Antibody substitutions at the surface of a SnoaL-like protein

Target, a SnoaL-like domain-containing protein: MGRFTRAEIENAVDNYTRVVEGCSASGDWRPFADLFTEDVVYTEHHYGVFRGREAVRDWIVAVMAPFPHMRFPSGWTAYDEDNDAVVVMIKNLLDHPTDPQGEPFWFPNWTRLVYAGDGLFSSEEDIYNPNRDAPGVIAAWLQAGGRLASSEILQPNP

Starting antibody Fv (each chain numbered sequentially; H: marks heavy-chain residues, L: light-chain residues, and target residues have no prefix): VH: QVQLVQSGAEVKKPGASVKVSCKGSGYEFLVFSLHWVRQAPGQRLEWIGEIDLIPGFPKYNQKFKGRVTLTVDISASTAYMELSSLRSEDTAVYYCARVSFTNALDIWGQGTLVTVSS VL: DVVMTQSPLSLPVTPGEPASISCRSSQSLVDYDGENELNWYLQKPGQSPQLLIYGASHRDSGVPDRFSGSGSGTDFTLKISRVEAEDVGVYYCMQNVQPPHTFGQGTKVEIK

Co-folded model of the target and the binder:
């Protein structure tokens, strides 16, 4: 039995989607971490486990910096009300870089969120195939004329 | 032709540092994760670390943490492994290797011999 | 750290005969997606390692079908159904389930 109603979780997902769209449009990803509790556990199977809101903030800002053009339209949503959880399929999407009528480049991510009340999520798990889904799509976008945002030499994580 | 090309052999004194470069060709180098592995003479392969070239997130074997630094120069499409405070036991061939779509190291560089001698 | 143990460490073979190499891990190599993250590499004399088998049992592109991998969890086997002269070298298993990623000691296959 979950602690929260379907309707409350639906409202939180709507807000999650709105914040993600806002971050994408502005290029400022700092607000993304405010979707989560202070003690969030964020699992990204390629990059690792980020514990705490500020760790999520630092990571999302860094990982999105090369991709100011990426958009995140939602697809389907599946609710697991007994566990206060929801899975949202989110497209990681790059518009065709040189042809406004061209097909976009995208890969899916199944984002599992656990709701903790007060509009906040205590857990996110990103489910995708990191070695198949993302590199091939990004490589095709680059070959079609896409360009990463300029940056200096990237620093290692201590 | 898909390949990884590394910088040439190095001879160093104990206490010095070495920086090995790795550049891919024939594919979109920066979008794949890159691993670094070494092999001392007559010894098994030893994993040093890995780096996602975008955005440059490394993971290190704790055995080397504090002495190894993995970096990428996006403008040059070149990755680097720097090993500091060299010791004689760091004498080895150092490899870079690409992670494939199958989550395996499918393309390896030619190797860079680093010799540490006084 | 996940300890990888190979046996035998030395394997002299007669050309045309089969060979079998064992690899054991100190813990399960099953990843979150149910796949065994166990890879096999061959390092021929004077060369860089080359991928033979990924995911315990899948041959990499261009690898002859005389090579096969099997096993799950903690016990894995590489078989060569008929050893050829070009198969000499050192064979390594590698776990890719968690850092630090680790290799076995190597099995030197040589013609006797």

All structures and binding effects described here are computed predictions, not measurements.

1. In the H:F101M mutant, the predicted interaction with the target is about the same. A flexible thioether replaces an aromatic ring in CDR-H3, keeping the position hydrophobic. Neither antibody can be placed reliably on the target, so there are no contacts to compare. The starting design remains the current lead.

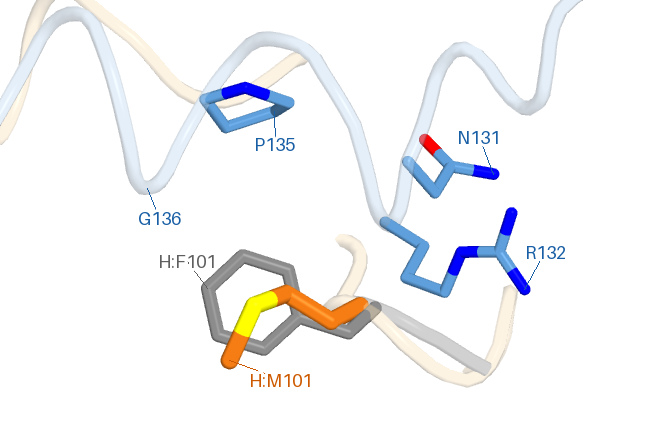
H:F101M beside target N131, R132, P135 and G136, with the old side chain gray, the new one orange and target residues blue. Each close-up shows one of several predicted models, with close polar atoms joined by dashes; the text counts only contacts that most of the models share.

2. According to the prediction, H:S100D with L:Y32T makes the binder worse at holding the target. CDR-H3 gains a negative charge, while CDR-L1 trades a phenol ring for a small polar side chain. The binding geometry is still uncertain and offers no explanation. Both substitutions are dropped.

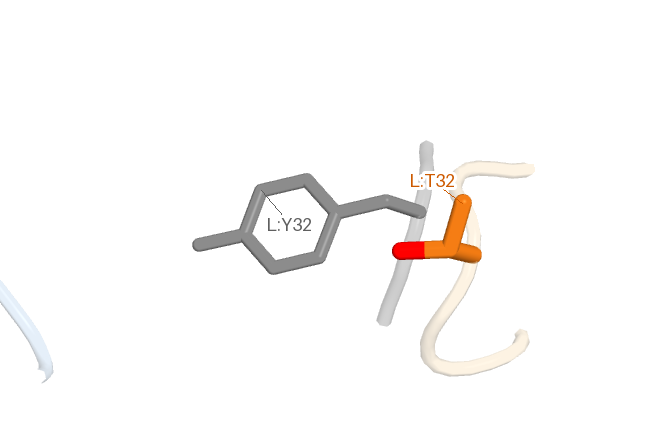
L:Y32T, with the earlier binder laid onto the mutant's pose and no target residue near enough to draw.

3. The thing to know about H:S33D with H:F101D is that the pair strengthens the modelled interaction. A defined binding mode now appears, in which H:D33 of CDR-H1 hydrogen-bonds to target H46 and H:D101 grazes N131 and R132. A carboxylate is a good partner for histidine, and aspartate may suit those polar neighbours better than phenylalanine does, although the two contributions cannot be separated. This mutant becomes the current lead.

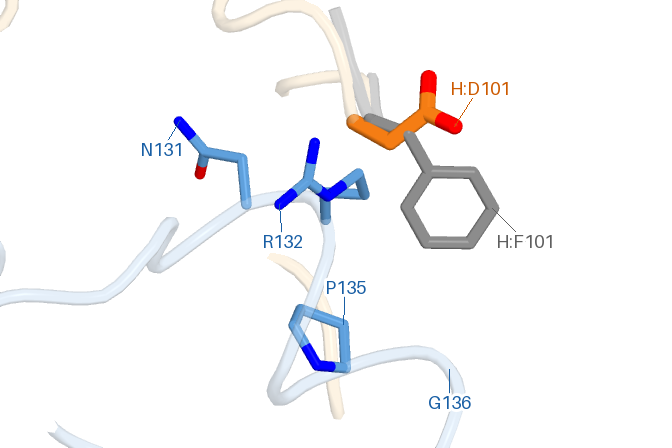
H:F101D beside target N131, R132, P135 and G136.

4. As a variant of the current lead, H:D33E with L:Y32R is predicted to be a far weaker binder. In the lead, H:D33 bonds to target H46, while L:Y32 rests against target H45 and hydrogen-bonds to the Y128 backbone. The mutant has no dependable placement. A longer acid may overshoot its partner, or arginine may fail to reproduce the fit of the tyrosine ring. Neither is kept.

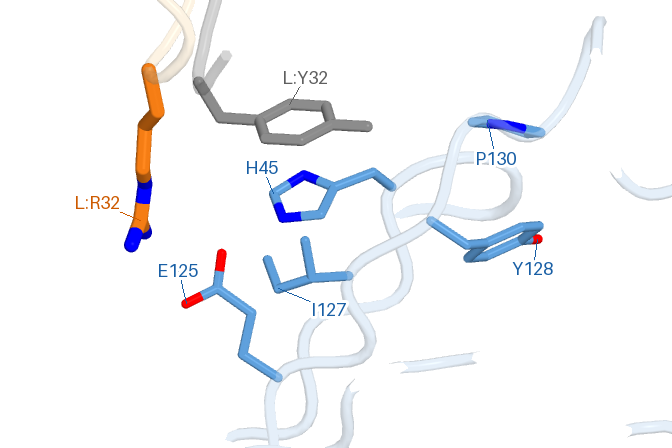
L:Y32R, laid onto the earlier design's pose, with target H45, E125, I127, Y128 and P130.

5. L:G34D, compared with the current lead, produces looser computed binding. Neither residue at this CDR-L1 position makes a lasting target contact, yet the antibody shifts and framework residue H:T71 loses its packing against I153. Glycine permits backbone shapes that aspartate adopts less easily, so the effect may travel through the loop. The glycine stays.

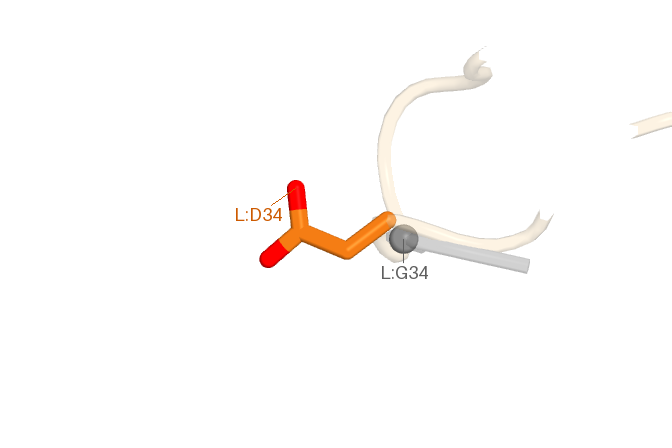
L:G34D, with no target residue near enough to draw.

6. By the model's reckoning, the mutant carrying H:D33N and H:V99T is a much weaker binder than the current lead. Its position on the target becomes uncertain. Asparagine keeps roughly the shape of the aspartate that bonds to target H46 but removes its charge, and threonine adds a hydroxyl where H:V99 only brushes N131. The lost charge is a plausible cause, though the pairing leaves that unproven. The lead is unchanged.

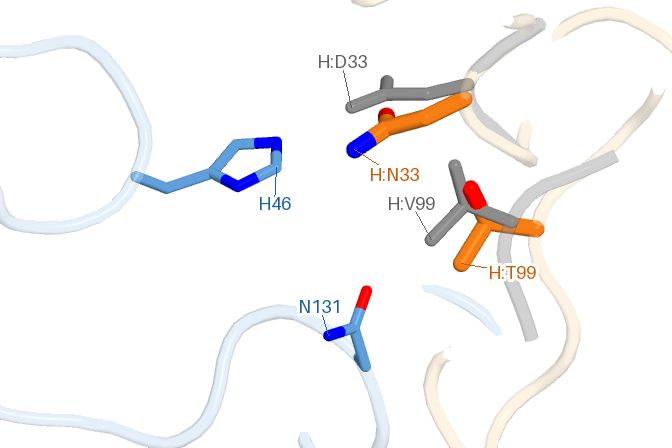
H:D33N and H:V99T with target H46 and N131.

7. In the mutant combining H:F57Y and L:N96S, the predicted interaction is strengthened. H:F57 in CDR-H2 lies against L154, whereas H:Y57, in a shifted pose, meets Y47, W59 and V63. The move costs the packing of H:E28 against L142 and Q143, and of H:T71 against I153. The aromatic cluster may more than repay these losses. Position L:96 has no persistent contact before or after, but could act indirectly. Both substitutions enter the current lead.

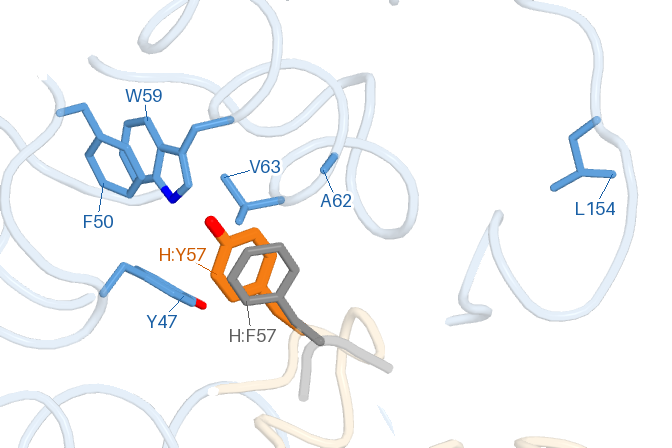
H:F57Y with target Y47, F50, W59, A62, V63 and L154.

8. The prediction is that H:T102E makes the binder worse at holding the target. The CDR-H3 threonine has no stable partner, while the glutamate forms a salt bridge with R132, so the contacts alone do not explain the result. Stripping water from the new charge, or placing it beside H:D101, may cost more than the bridge returns. The threonine is retained.

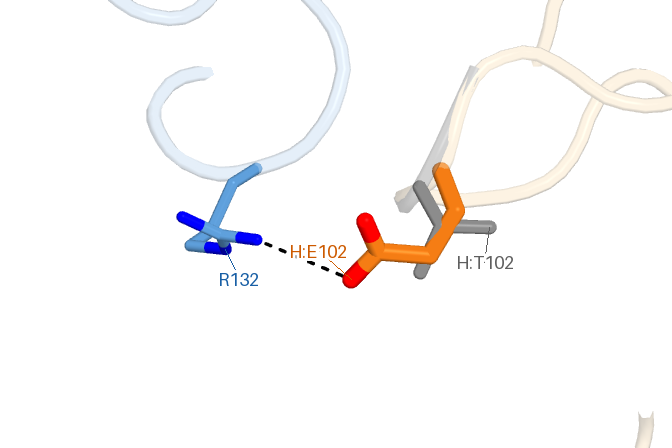
H:T102E with target R132.

9. The point about H:I54V with L:Y32F is that it greatly weakens the computed interaction. H:V54 touches the same P66, F67 and L148 as isoleucine, with one carbon fewer. L:F32 still lies against target H45, but loses the I127 contact and, lacking a hydroxyl, the bond to the Y128 backbone. The missing bond, thinner packing or both could be responsible. The pair is discarded.

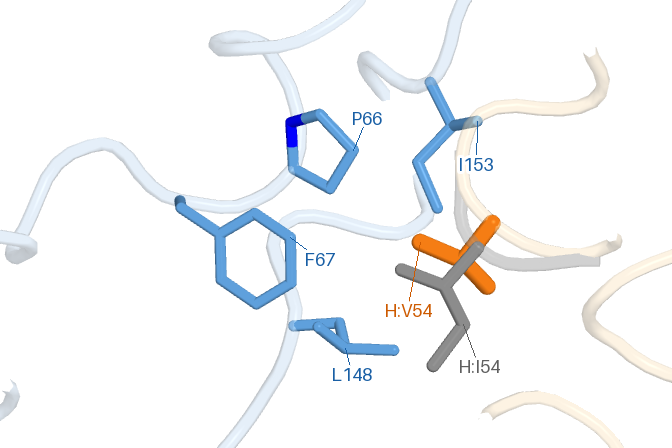
H:I54V with target P66, F67, L148 and I153.

10. As a variant of the current lead, H:V31I with H:I54M is expected to bind far more weakly. Both original residues occupy hydrophobic patches: H:V31 against P135, I138 and A139, and H:I54 against P66, F67 and L148. The replacements are also nonpolar, yet no reliable binding mode remains, which suggests that shape matters at one or both sites. The lead stands.

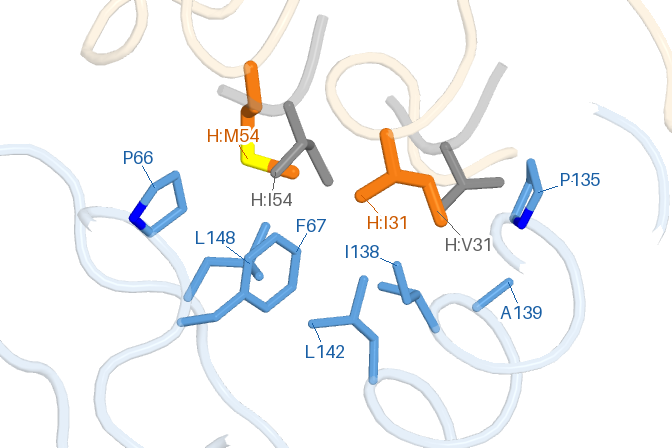
H:V31I and H:I54M with target P66, F67, P135, I138, A139, L142 and L148.

11. H:V31L with H:P55W, set against the current lead, produces much looser predicted binding. Leucine lengthens the side chain facing P135, I138 and A139, and a bulky indole replaces the proline nestled against A62, V63 and P66. The mutant cannot be positioned with confidence, perhaps because of crowding at either site. Neither substitution is carried forward.

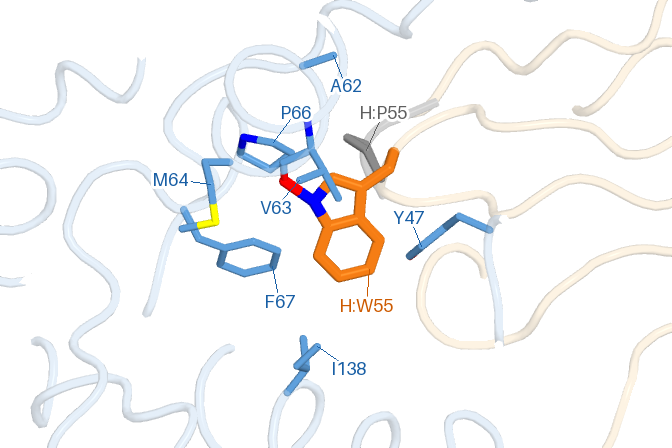
H:P55W with target Y47, A62, V63, M64, P66, F67 and I138.

12. By the model's estimate, the mutant with H:V31Y and H:V99N is a far weaker binder than the current lead. A large ring replaces the compact valine on the target helix, an amide replaces the valine skimming N131, and the pose is again unresolved. Each larger residue at H:31 thus accompanies a large loss, suggesting limited room, though always alongside a second substitution. Both valines stay.

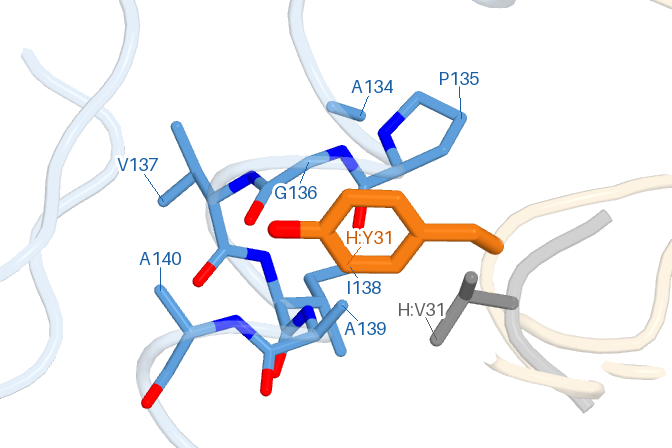
H:V31Y, laid onto the earlier design's pose, with target residues A134 through A140.

13. In the H:P55T mutant, the predicted interaction is greatly strengthened. Threonine keeps the contacts with V63 and P66 and gives up A62. The new contacts lie elsewhere: H:E28 hydrogen-bonds to Q143, H:I54 reaches I138, and H:K59 bonds to the Y47 backbone. Releasing proline's backbone constraint without adding tryptophan's bulk may let CDR-H2 settle more closely. This mutant becomes the current lead.

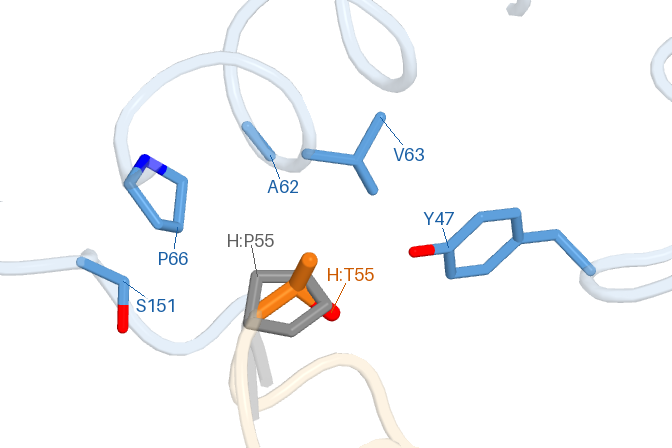
H:P55T with target Y47, A62, V63, P66 and S151.

14. According to the prediction, H:P58W with H:D101Q leaves the binder about as good at holding the target. H:W58 gains a contact with P156, where proline has no steady partner. H:Q101 settles against N131, replacing the aspartate's glancing contacts with N129, N131 and R132. Meanwhile the bond from H:E28 to Q143 disappears, so gains and losses may cancel. The current lead is kept.

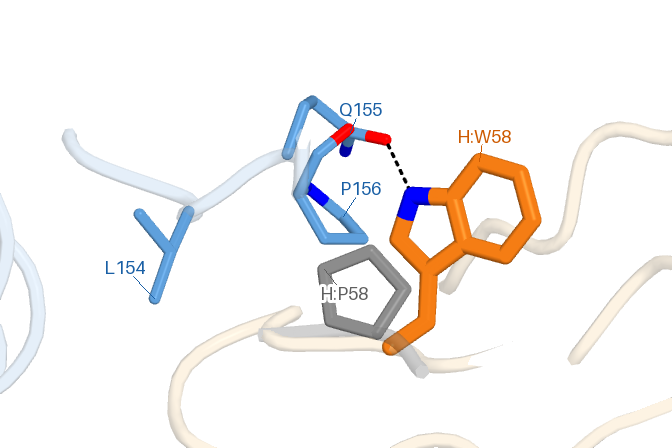
H:P58W with target L154, Q155 and P156.

The best design is mutant 13, which carries H:S33D, H:P55T, H:F57Y, H:F101D and L:N96S. It is predicted to bind far better than the starting antibody, through a confidently modelled interface.

Final sequence: VH: QVQLVQSGAEVKKPGASVKVSCKGSGYEFLVFDLHWVRQAPGQRLEWIGEIDLITGYPKYNQKFKGRVTLTVDISASTAYMELSSLRSEDTAVYYCARVSDTNALDIWGQGTLVTVSS VL: DVVMTQSPLSLPVTPGEPASISCRSSQSLVDYDGENELNWYLQKPGQSPQLLIYGASHRDSGVPDRFSGSGSGTDFTLKISRVEAEDVGVYYCMQSVQPPHTFGQGTKVEIK

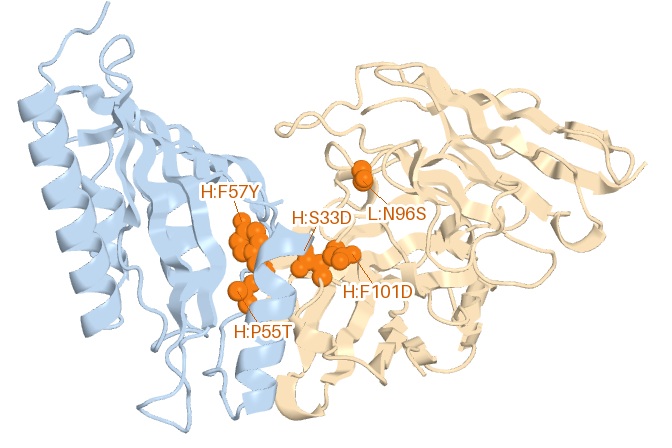
The final complex, with the target pale blue, the binder pale orange and the side chains that differ from the start as orange spheres.

For this target, the predictions favor closely fitted side chains on two hydrophobic surfaces. On the helix bearing P135, I138 and A139, they favor a compact H:V31, with H:F32 also touching P135. In CDR-H2, they favor branched H:I54 against P66, F67, I138 and L148, small H:T55 against V63 and P66, and aromatic H:Y57 among Y47, F50, W59 and V63. Framework H:T71 also meets I153 in the final model.

Hydrogen bonds complete the interface. The acids H:D33 and H:D52 engage target H46, with H:D52 also bonding to Y47, and H:K59 bonds to the backbone of both. H:E28 pairs with Q143, H:N103 with N131, and the L:Y32 hydroxyl with the Y128 backbone.

Single substitutions argue against proline at H:55, glutamate at H:102 despite its salt bridge, and aspartate at L:34. Paired substitutions warn, less conclusively, against enlarging H:V31, reshaping H:I54, putting a bulky ring at H:55, making H:V99 polar, changing the length or charge of H:D33, and replacing L:Y32.